# Shaping a nanobody against a DUF7674 domain

The surface covered by this nanobody was a patchwork of helices and loops, carrying exposed hydrophobic side chains, backbone groups and charges of both signs. It belonged to a DUF7674 domain-containing protein from Mycobacteroides.

Target sequence: MGEEAVSQEQQEREAFLSELAAIDSNIDEIIDEYRDDDSGDDLPAYLIAADIDRWAVSNVESDSVRDVFSKLEEGFRLGTPAVQNLIAVGFVEGLPFPSEEAAQNIERMLGPCLRELWILNHNHGGLFSEQISLVAEKYAK

Starting nanobody: QVQLQESGGGLVQPGGSLRLSCAASGSVSGIRIMGWYRQPPGKQREWVATIFRSGITEYADSVKGRFAISRDNAKNTVYLQMNDLKPEDTAVYYCNAIYRYGSSWGQGTQVTVSS

Predicted structure:
């Protein structure tokens, strides 16, 4: 696994974040906070995902947030392992636990892949590559 | 709340190495993300490296290949191994911890890279 494969994974993560940015200008603003000088440097995709996630949880009544969760579900089901890991670790890991009051508004927006990841996160205190791969394999068919 | 204490900063010559440590205490079980930021003289604070509970790491381009972030979960401590240091790495380095409903910052540790 060479340097080109690592660069490809980074490109895949950044492309997915750009798809999210198209949903709402607030997401584009979050991404822009990590651009220092337009150098074309790699973005901290997982950290950005975590920031978008917190924004989404805080704005659950917005139509844009519903579209974000729909995109996350589609991205996990159809995406590469790099995008799947970004969605699981960057986004789903930060959601309210099922037992929390805030979870009620989130639960309704979770498709099958995200819901299973969400339950696994609660049960295991984190999402790890083995769990992510099992969910990805289950819903690939 | 989570308290963060950085250590390991100092004066080093170009090409040298330093290892920063950040010990977390308090309500540490909820820490999801830990990272390092730095503030060079006269500049804004900038992101350096992040490590997630899963073990995923990310690095700013300016430090890739030279810096390595790691963590010791038993000690609730994150480390930044800084190799091949350059004058432009001179900054106050800050540790950051993120949990679902908040974040904490350390007080910072000075790193100076000078001939």
């Amino acid at each position: 696994m060479g340097e080109e494969a690592v660069s490809q994974e980074q490109q895949e993560r950044e492309a997915f974040l750009s798809e999210l940015a198209a949903i709402d200008s607030n997401i584009d603003e979050i991404i822009d906070e990590y651009r220092d000088d337009d150098s074309g440097d790699d973005l901290p995709a997982y950290l950005i995902a975590a920031d978008i996630d917190r924004w989404a949880v805080s704005n659950v009544e917005s139509d844009s947030v519903r579209d974000v969760f729909s995109k996350l579900e589609e991205g996990f089901r159809l995406g590469t392992p790099a995008v799947q890991n970004l969605i699981a670790v960057g986004f789903v890991e930060g959601l309210p636990f099922p037992s929390e009051e805030a979870a009620q508004n989130i639960e309704r927006m979770l498709g099958p892949c995200l819901r299973e990841l969400w339950i696994l996160n609660h049960n295991h205190g984190g999402l790890f590559s083995e769990q992510i791969s099992l969910v990805a394999e289950k819903y690939a068919k | 709340q989570v308290q963060l204490q950085e250590s390991g900063g100092g004066l080093v010559q170009p090409g040298g190495s330093l290892r920063l440590s950040c010990a977390a205490s308090g309500s540490v079980s909820g820490i999801r993300i830990m990272g390092w930021y730095r503030q060079p003289p006269g500049k804004q604070r900038e992101w350096v490296a992040t490590i997630f509970r899963s073990g995923i790491t990310e690095y700013a381009d300016s430090v890739k290949g030279r810096f390595a972030i790691s963590r010791d979960n038993a000690k609730n401590t994150v480390y930044l191994q800084m190799n091949d240091l350059k004058p432009e790495d001179t900054a106050v380095y800050y540790c950051n911890a993120i949990y679902r409903y908040g974040s904490s910052w350390g007080q910072g540790t000075q790193v100076t890279v000078s001939s």

All structures and effects on binding described here were computed, not measured. Positions are numbered sequentially along each chain, without an antibody numbering scheme. Each variant was compared with the parent sequence, meaning the best design up to that point.

## CDR1 and CDR2 across the target's helices

Replacing R with K at position 32, in CDR1, gave the parent sequence the advantage in predicted binding. The arginine had lain against target E93 and G94, formed a salt bridge with E93 and donated hydrogen bonds to the backbone of V89 and G90. Lysine, which lacks arginine's broad hydrogen-bonding head, kept only the packing. Retaining the positive charge was evidently not enough.

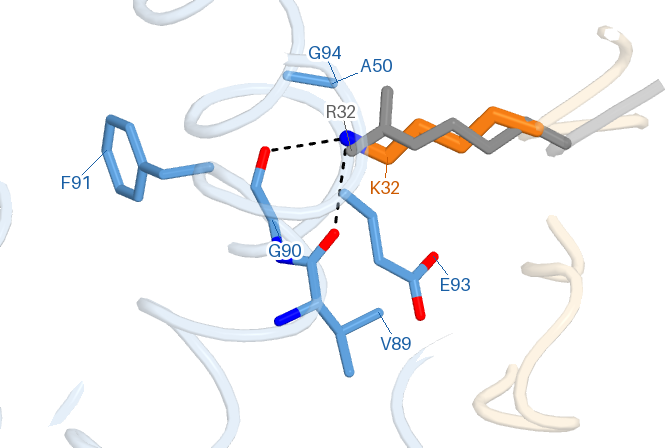
R to K at position 32 near target V89, G90, E93 and G94, with the old side chain gray, the new one orange and target residues blue. These views use one predicted model apiece and draw its polar contacts as dashes; the text follows the consensus of the predictions, so the two can differ.

A binder with R to L at position 32, R to F at position 53 and R to Q at position 100 was predicted to underperform the parent sequence by a wide margin. Besides the contacts of binder R32, the parent had a hydrogen bond from R53 to the target's G125 backbone and a salt bridge from R100 to target E100. The variant could not be placed reliably, and no single replacement could be blamed.

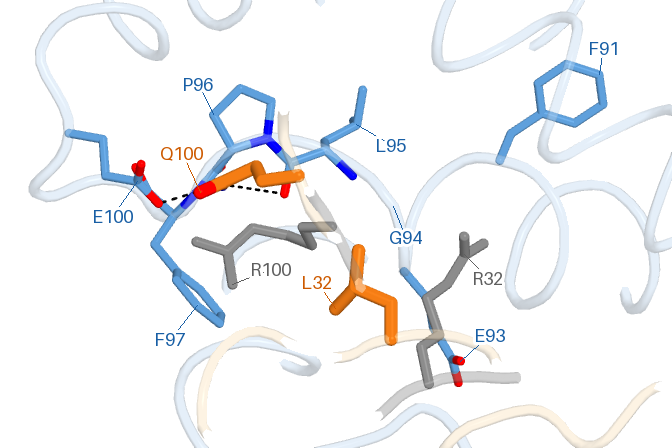
R to L at position 32 and R to Q at position 100, with target E93, G94, F97 and E100.

Once F to L at position 52, E to Y at position 58 and Y to P at position 101 were made, the modelled interaction was severely undermined. In the parent, binder F52 rested on target Y46 and V89, binder E58 bonded to the target backbone at A45, Y46 and L47, and binder Y101 bonded to target E100. Again no dependable binding arrangement emerged.

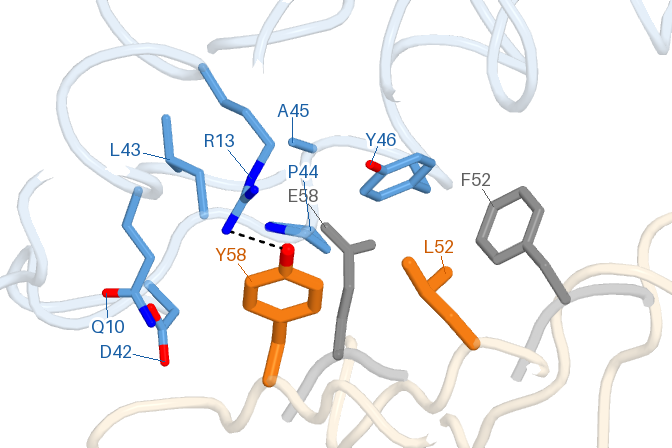
F to L at position 52 and E to Y at position 58, with target P44, A45 and Y46.

For F to Y at position 52, in CDR2, the predicted outcome was a large loss of affinity. The ring still met target Y46 but no longer V89. Binder I56 also lost V89, and binder E58 lost its bond to the target's L47 backbone. The added hydroxyl was probably hard to accommodate on this hydrophobic patch, and so disturbed its neighbours.

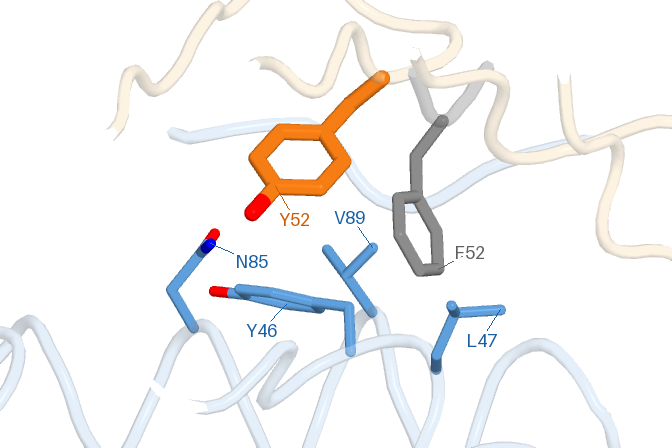
F to Y at position 52, with target Y46, L47 and V89.

If the binder took on E to Y at position 58 alone, its engagement was expected to be greatly impaired. No trustworthy pose was found. Glutamate had bonded to the backbone of target A45, Y46 and L47, at the start of a helix, where free amide groups suit a carboxylate. A bulky phenol presumably could not cap the helix in that way.

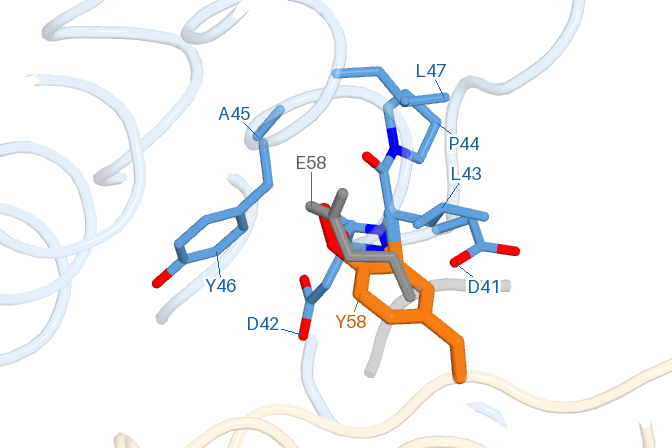
E to Y at position 58, with target P44, A45, Y46 and L47.

Against R to N at position 53, I to Q at position 56 and Y to K at position 101, the parent sequence held the advantage in predicted binding. Binder N53 gave up the bond to target G125 and only grazed F128. Binder Q56 traded hydrophobic contact with target Y46 and V89 for a hydrogen bond to S129, while binder K101 formed a salt bridge with target E100. The whole pose shifted, and the new polar contacts apparently did not make up for those lost.

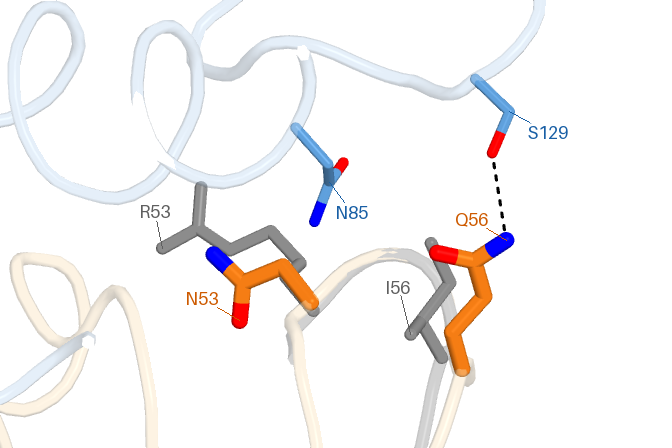
R to N at position 53 and I to Q at position 56, with the old binder laid onto the new pose near target N85 and S129.

## CDR3 and the neighbouring loops

The binder with I to R at position 98, in CDR3, was predicted to outbind the parent sequence. Isoleucine had only brushed target L47 and R54. Arginine lay along L47 and reached D51 to form a salt bridge, while the backbone of binder Y99 gained a hydrogen bond to target R54. A long, positive side chain seemed to exploit an acidic partner that isoleucine could not. This variant became the parent sequence.

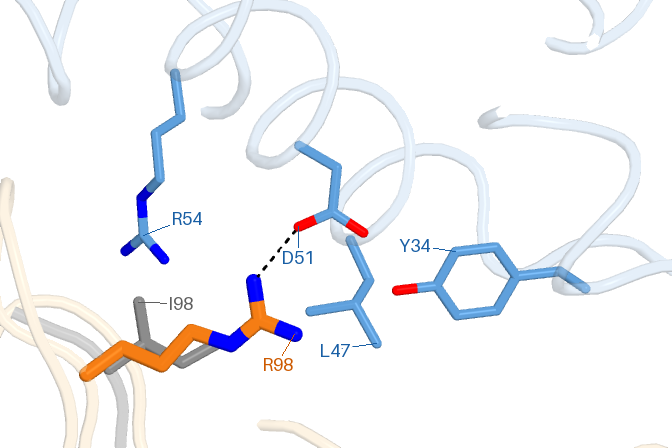
I to R at position 98, with target L47, D51 and R54.

Once S to A at position 54 was made, in CDR2, the predicted interaction was sharply weakened. Serine had touched target V89, whereas alanine met F128, and the backbone bond from binder Y99 to target R54 disappeared. These modest changes did not readily explain so large an effect.

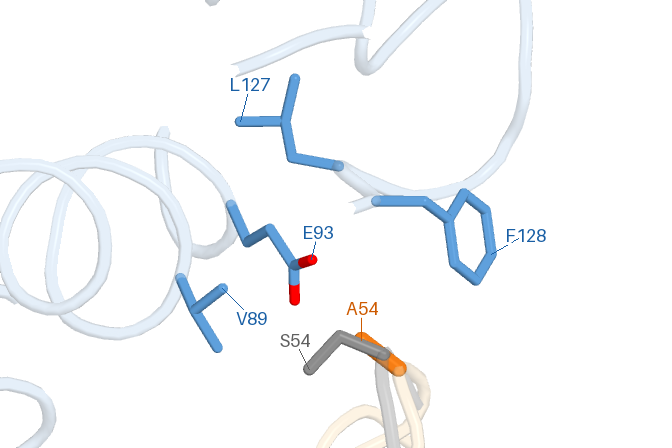
S to A at position 54, with target V89, E93, L127 and F128.

For R to L at position 32, F to L at position 52 and R to K at position 98, the predicted outcome was essentially no change in affinity. Binder L32 only skimmed target G94, and binder L52 kept target Y46 but not V89. Binder K98 lost the bridge to target D51 and lay against L47 and the like-charged R54. New packing from binder I33 onto target L47 and A50, and from binder W47 onto target Y34, may have compensated. The parent sequence was retained.

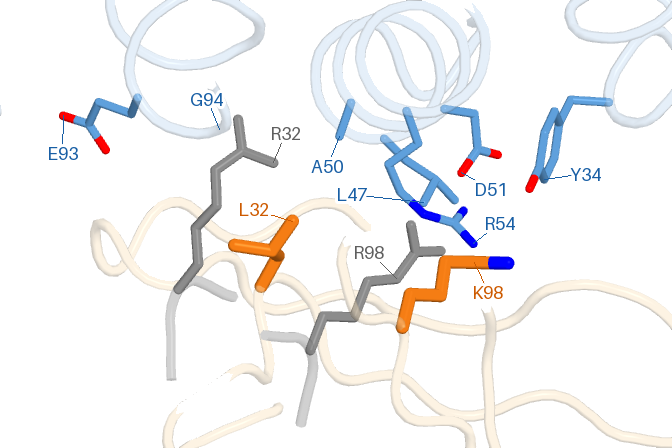
R to L at position 32 and R to K at position 98, with target L47, D51, R54 and G94.

If the binder took on R to Y at position 32, its engagement was expected to be roughly preserved. Tyrosine covered target E93 and G94 without arginine's backbone hydrogen bonds, and the backbone of binder G102 gained a bond to target R54. Arginine's bonds were therefore dispensable here, perhaps because a flat ring suits the exposed surface over a glycine. The replacement was not carried forward.

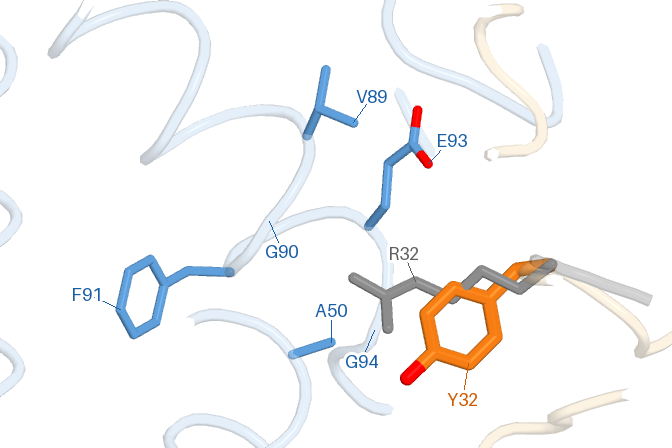
R to Y at position 32, with target V89, G90, E93 and G94.

With Y to L at position 101, the advantage in predicted binding went to the variant. In this parent, tyrosine had made only glancing contact with target R54, V57, P96 and E100, and leucine just reached V57. The backbone of binder G102 gained a hydrogen bond to target R54, although binder R98 lost its packing against target L47. The smaller side chain may have let CDR3 settle more favorably. This became the parent sequence.

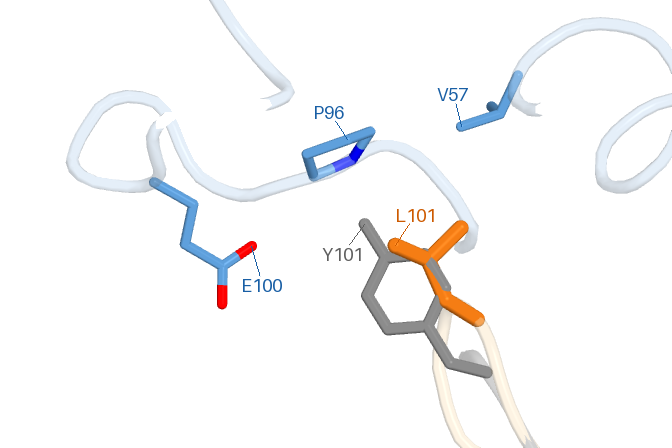
Y to L at position 101, with target V57, P96 and E100.

The binder with S to A at position 54, now in the new background, was predicted to underperform the parent sequence. Serine had lightly touched target V89, L127 and F128, and alanine grazed only L127. Such faint contacts offered little explanation.

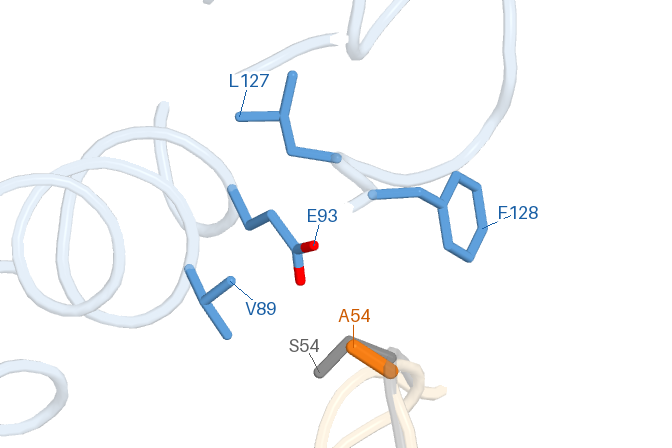
S to A at position 54, with target V89, L127 and F128.

Once R to Y at position 32, S to A at position 54 and R to A at position 100 were made together, the modelled interaction stayed about as in the parent sequence, which was kept. Binder Y32 covered target E93 and G94, and binder A54 met target F128. Binder A100 gave up arginine's salt bridge to target E100 and its close packing with G94, P96 and F97. That bridge was apparently not essential in this combination.

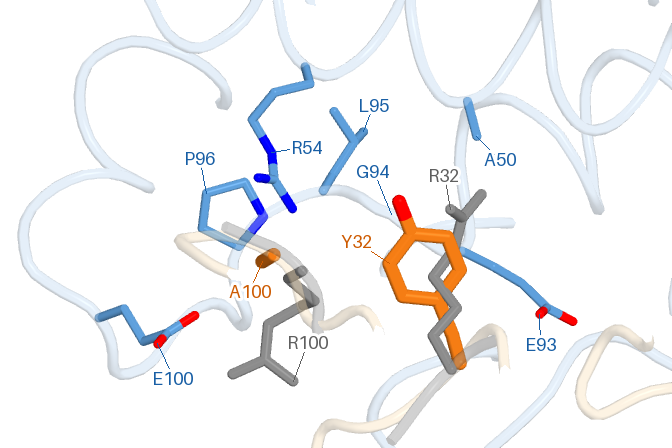
R to Y at position 32 and R to A at position 100, with target E93, G94, P96 and E100.

## CDR1 and CDR3 along the central face

For R to S at position 32, the predicted outcome was a loss of affinity. Serine lost the bonds to the target's V89 and G90 backbone and scarcely reached E93, while binder R100 lost contact with target F97. So short a side chain probably offered neither arginine's bonding nor tyrosine's coverage, and no new contacts compensated.

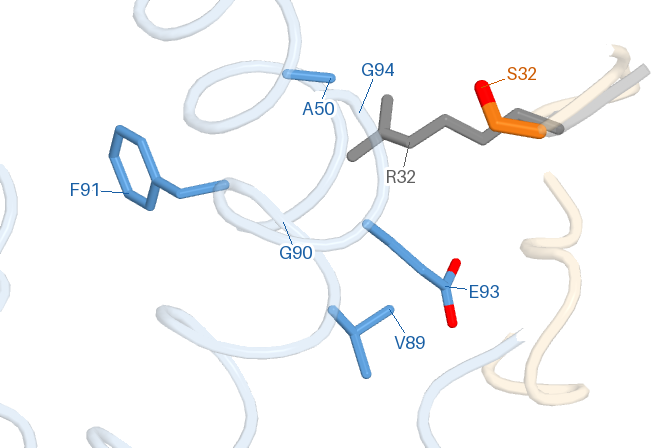
R to S at position 32, with target V89, G90, E93 and G94.

If the binder took on R to L at position 98, its engagement was expected to be greatly impaired. The salt bridge to target D51 vanished, as did the backbone bond from binder G102 to target R54. Leucine, like the original isoleucine, merely brushed target L47 and R54, suggesting that a branched hydrocarbon had little to offer this charged patch.

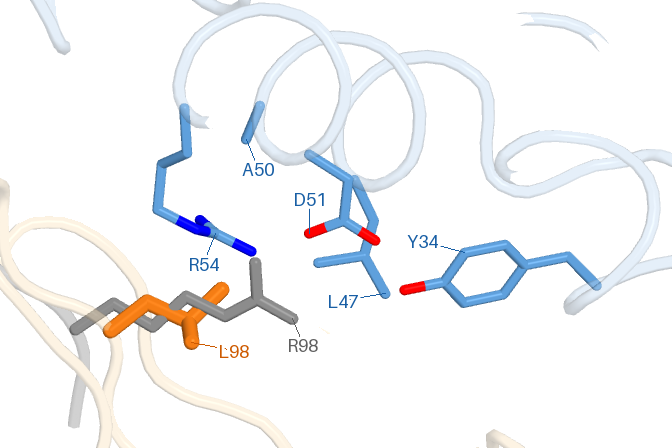
R to L at position 98, with target L47, D51 and R54.

Against E in place of R at position 98, the parent sequence again had the advantage in predicted binding. Glutamate exchanged the bridge to target D51 for one to target R54, which may explain why it cost less than leucine. However, binder G102 lost its backbone bond to that same arginine, and binder R100 lost contact with target F97.

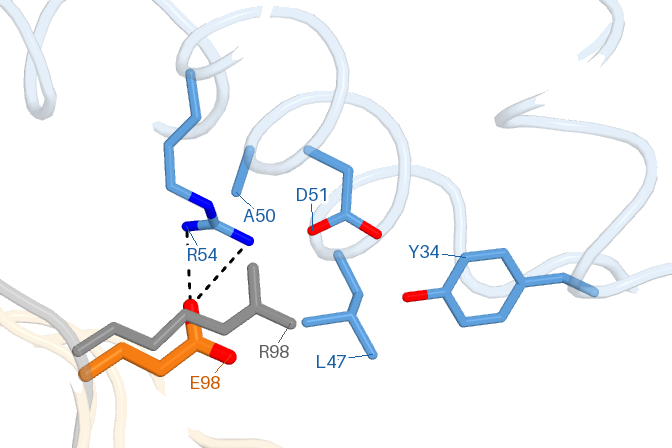
R to E at position 98, with target L47, D51 and R54.

The binder with S to A at position 54, Y to M at position 99 and R to A at position 100 was predicted to outbind the parent sequence, and replaced it. Binder A54 nestled against target G126, L127 and F128, with its backbone bonded to E93. Binder M99, like the tyrosine before it, only grazed target R54, and binder A100 rested on target P96.

Meanwhile, binder R32 left target V89, G90 and E93 to lie against F97, bond to the L95 backbone and take over the salt bridge to E100. Shortening residue 100 may have opened room for this move, but the three replacements could not be credited separately.

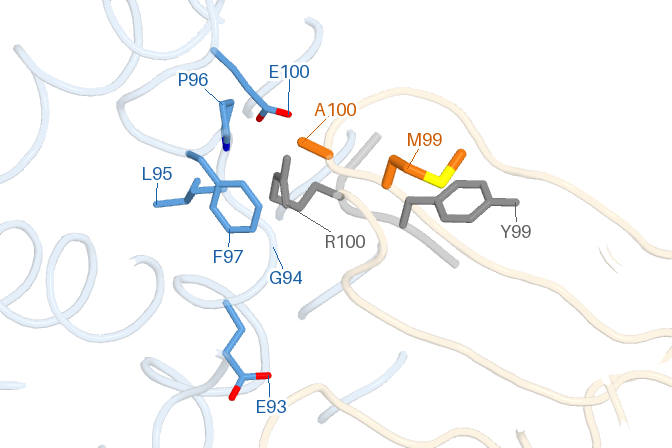
Y to M at position 99 and R to A at position 100, with target L95, P96, F97 and E100.

Once I to M at position 33 was made, in CDR1, the predicted interaction remained much as in the parent sequence. Methionine pressed against target A50, which isoleucine had hardly reached, and binder R32 gained a bond to the target's E93 backbone. The extra contact brought no clear benefit, and the replacement was not kept.

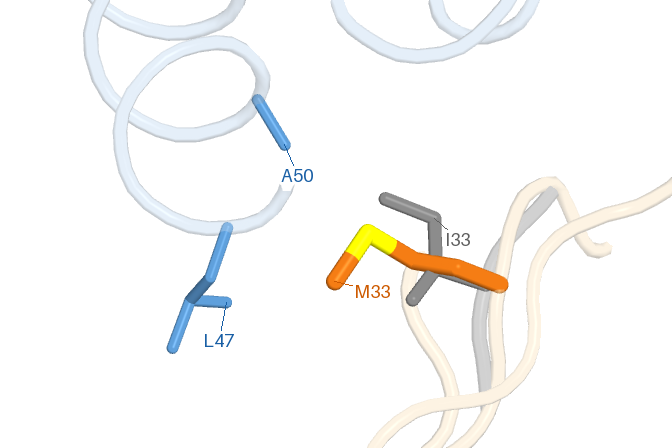
I to M at position 33, with target L47 and A50.

## The interface as a whole

The best design carried S to A at position 54, I to R at position 98, Y to M at position 99, R to A at position 100 and Y to L at position 101. Its interface was modelled with confidence, and its predicted binding was far better than that of the starting nanobody.

Final nanobody: QVQLQESGGGLVQPGGSLRLSCAASGSVSGIRIMGWYRQPPGKQREWVATIFRAGITEYADSVKGRFAISRDNAKNTVYLQMNDLKPEDTAVYYCNARMALGSSWGQGTQVTVSS

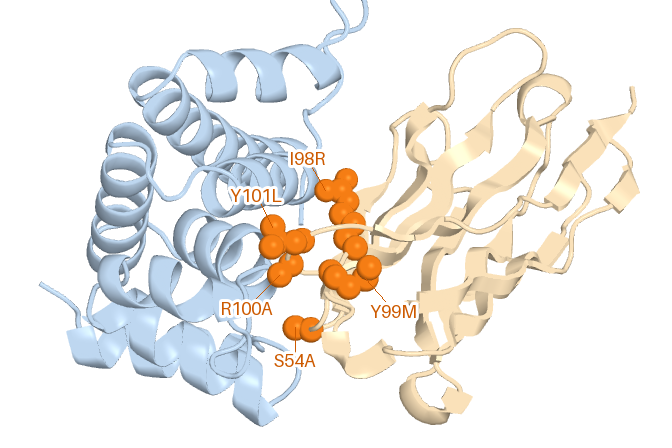
The whole final complex, with the target pale blue, the binder pale orange and the side chains that differ from the start as orange spheres.

The predictions favored glutamate at binder position 58 to cap the target helix at A45 to L47, with hydrophobic F52 and I56 beside it covering target Y46 and V89. In CDR3 they favored arginine at position 98, paired with target D51, and leucine at position 101 near target V57, with the adjacent binder backbone bonded to target R54. Binder R32 reached target F97 and E100 in the best design, although tyrosine had served about as well in earlier parents. Binder R53, never replaced alone, bonded to target E93 and N121.

The predictions disfavored tyrosine at binder positions 52 and 58, lysine or serine at 32, and leucine or glutamate at 98. Alanine at binder position 54 was unfavorable by itself and was favored only alongside M99 and A100, with R32 retained, so those residues are best treated as a set.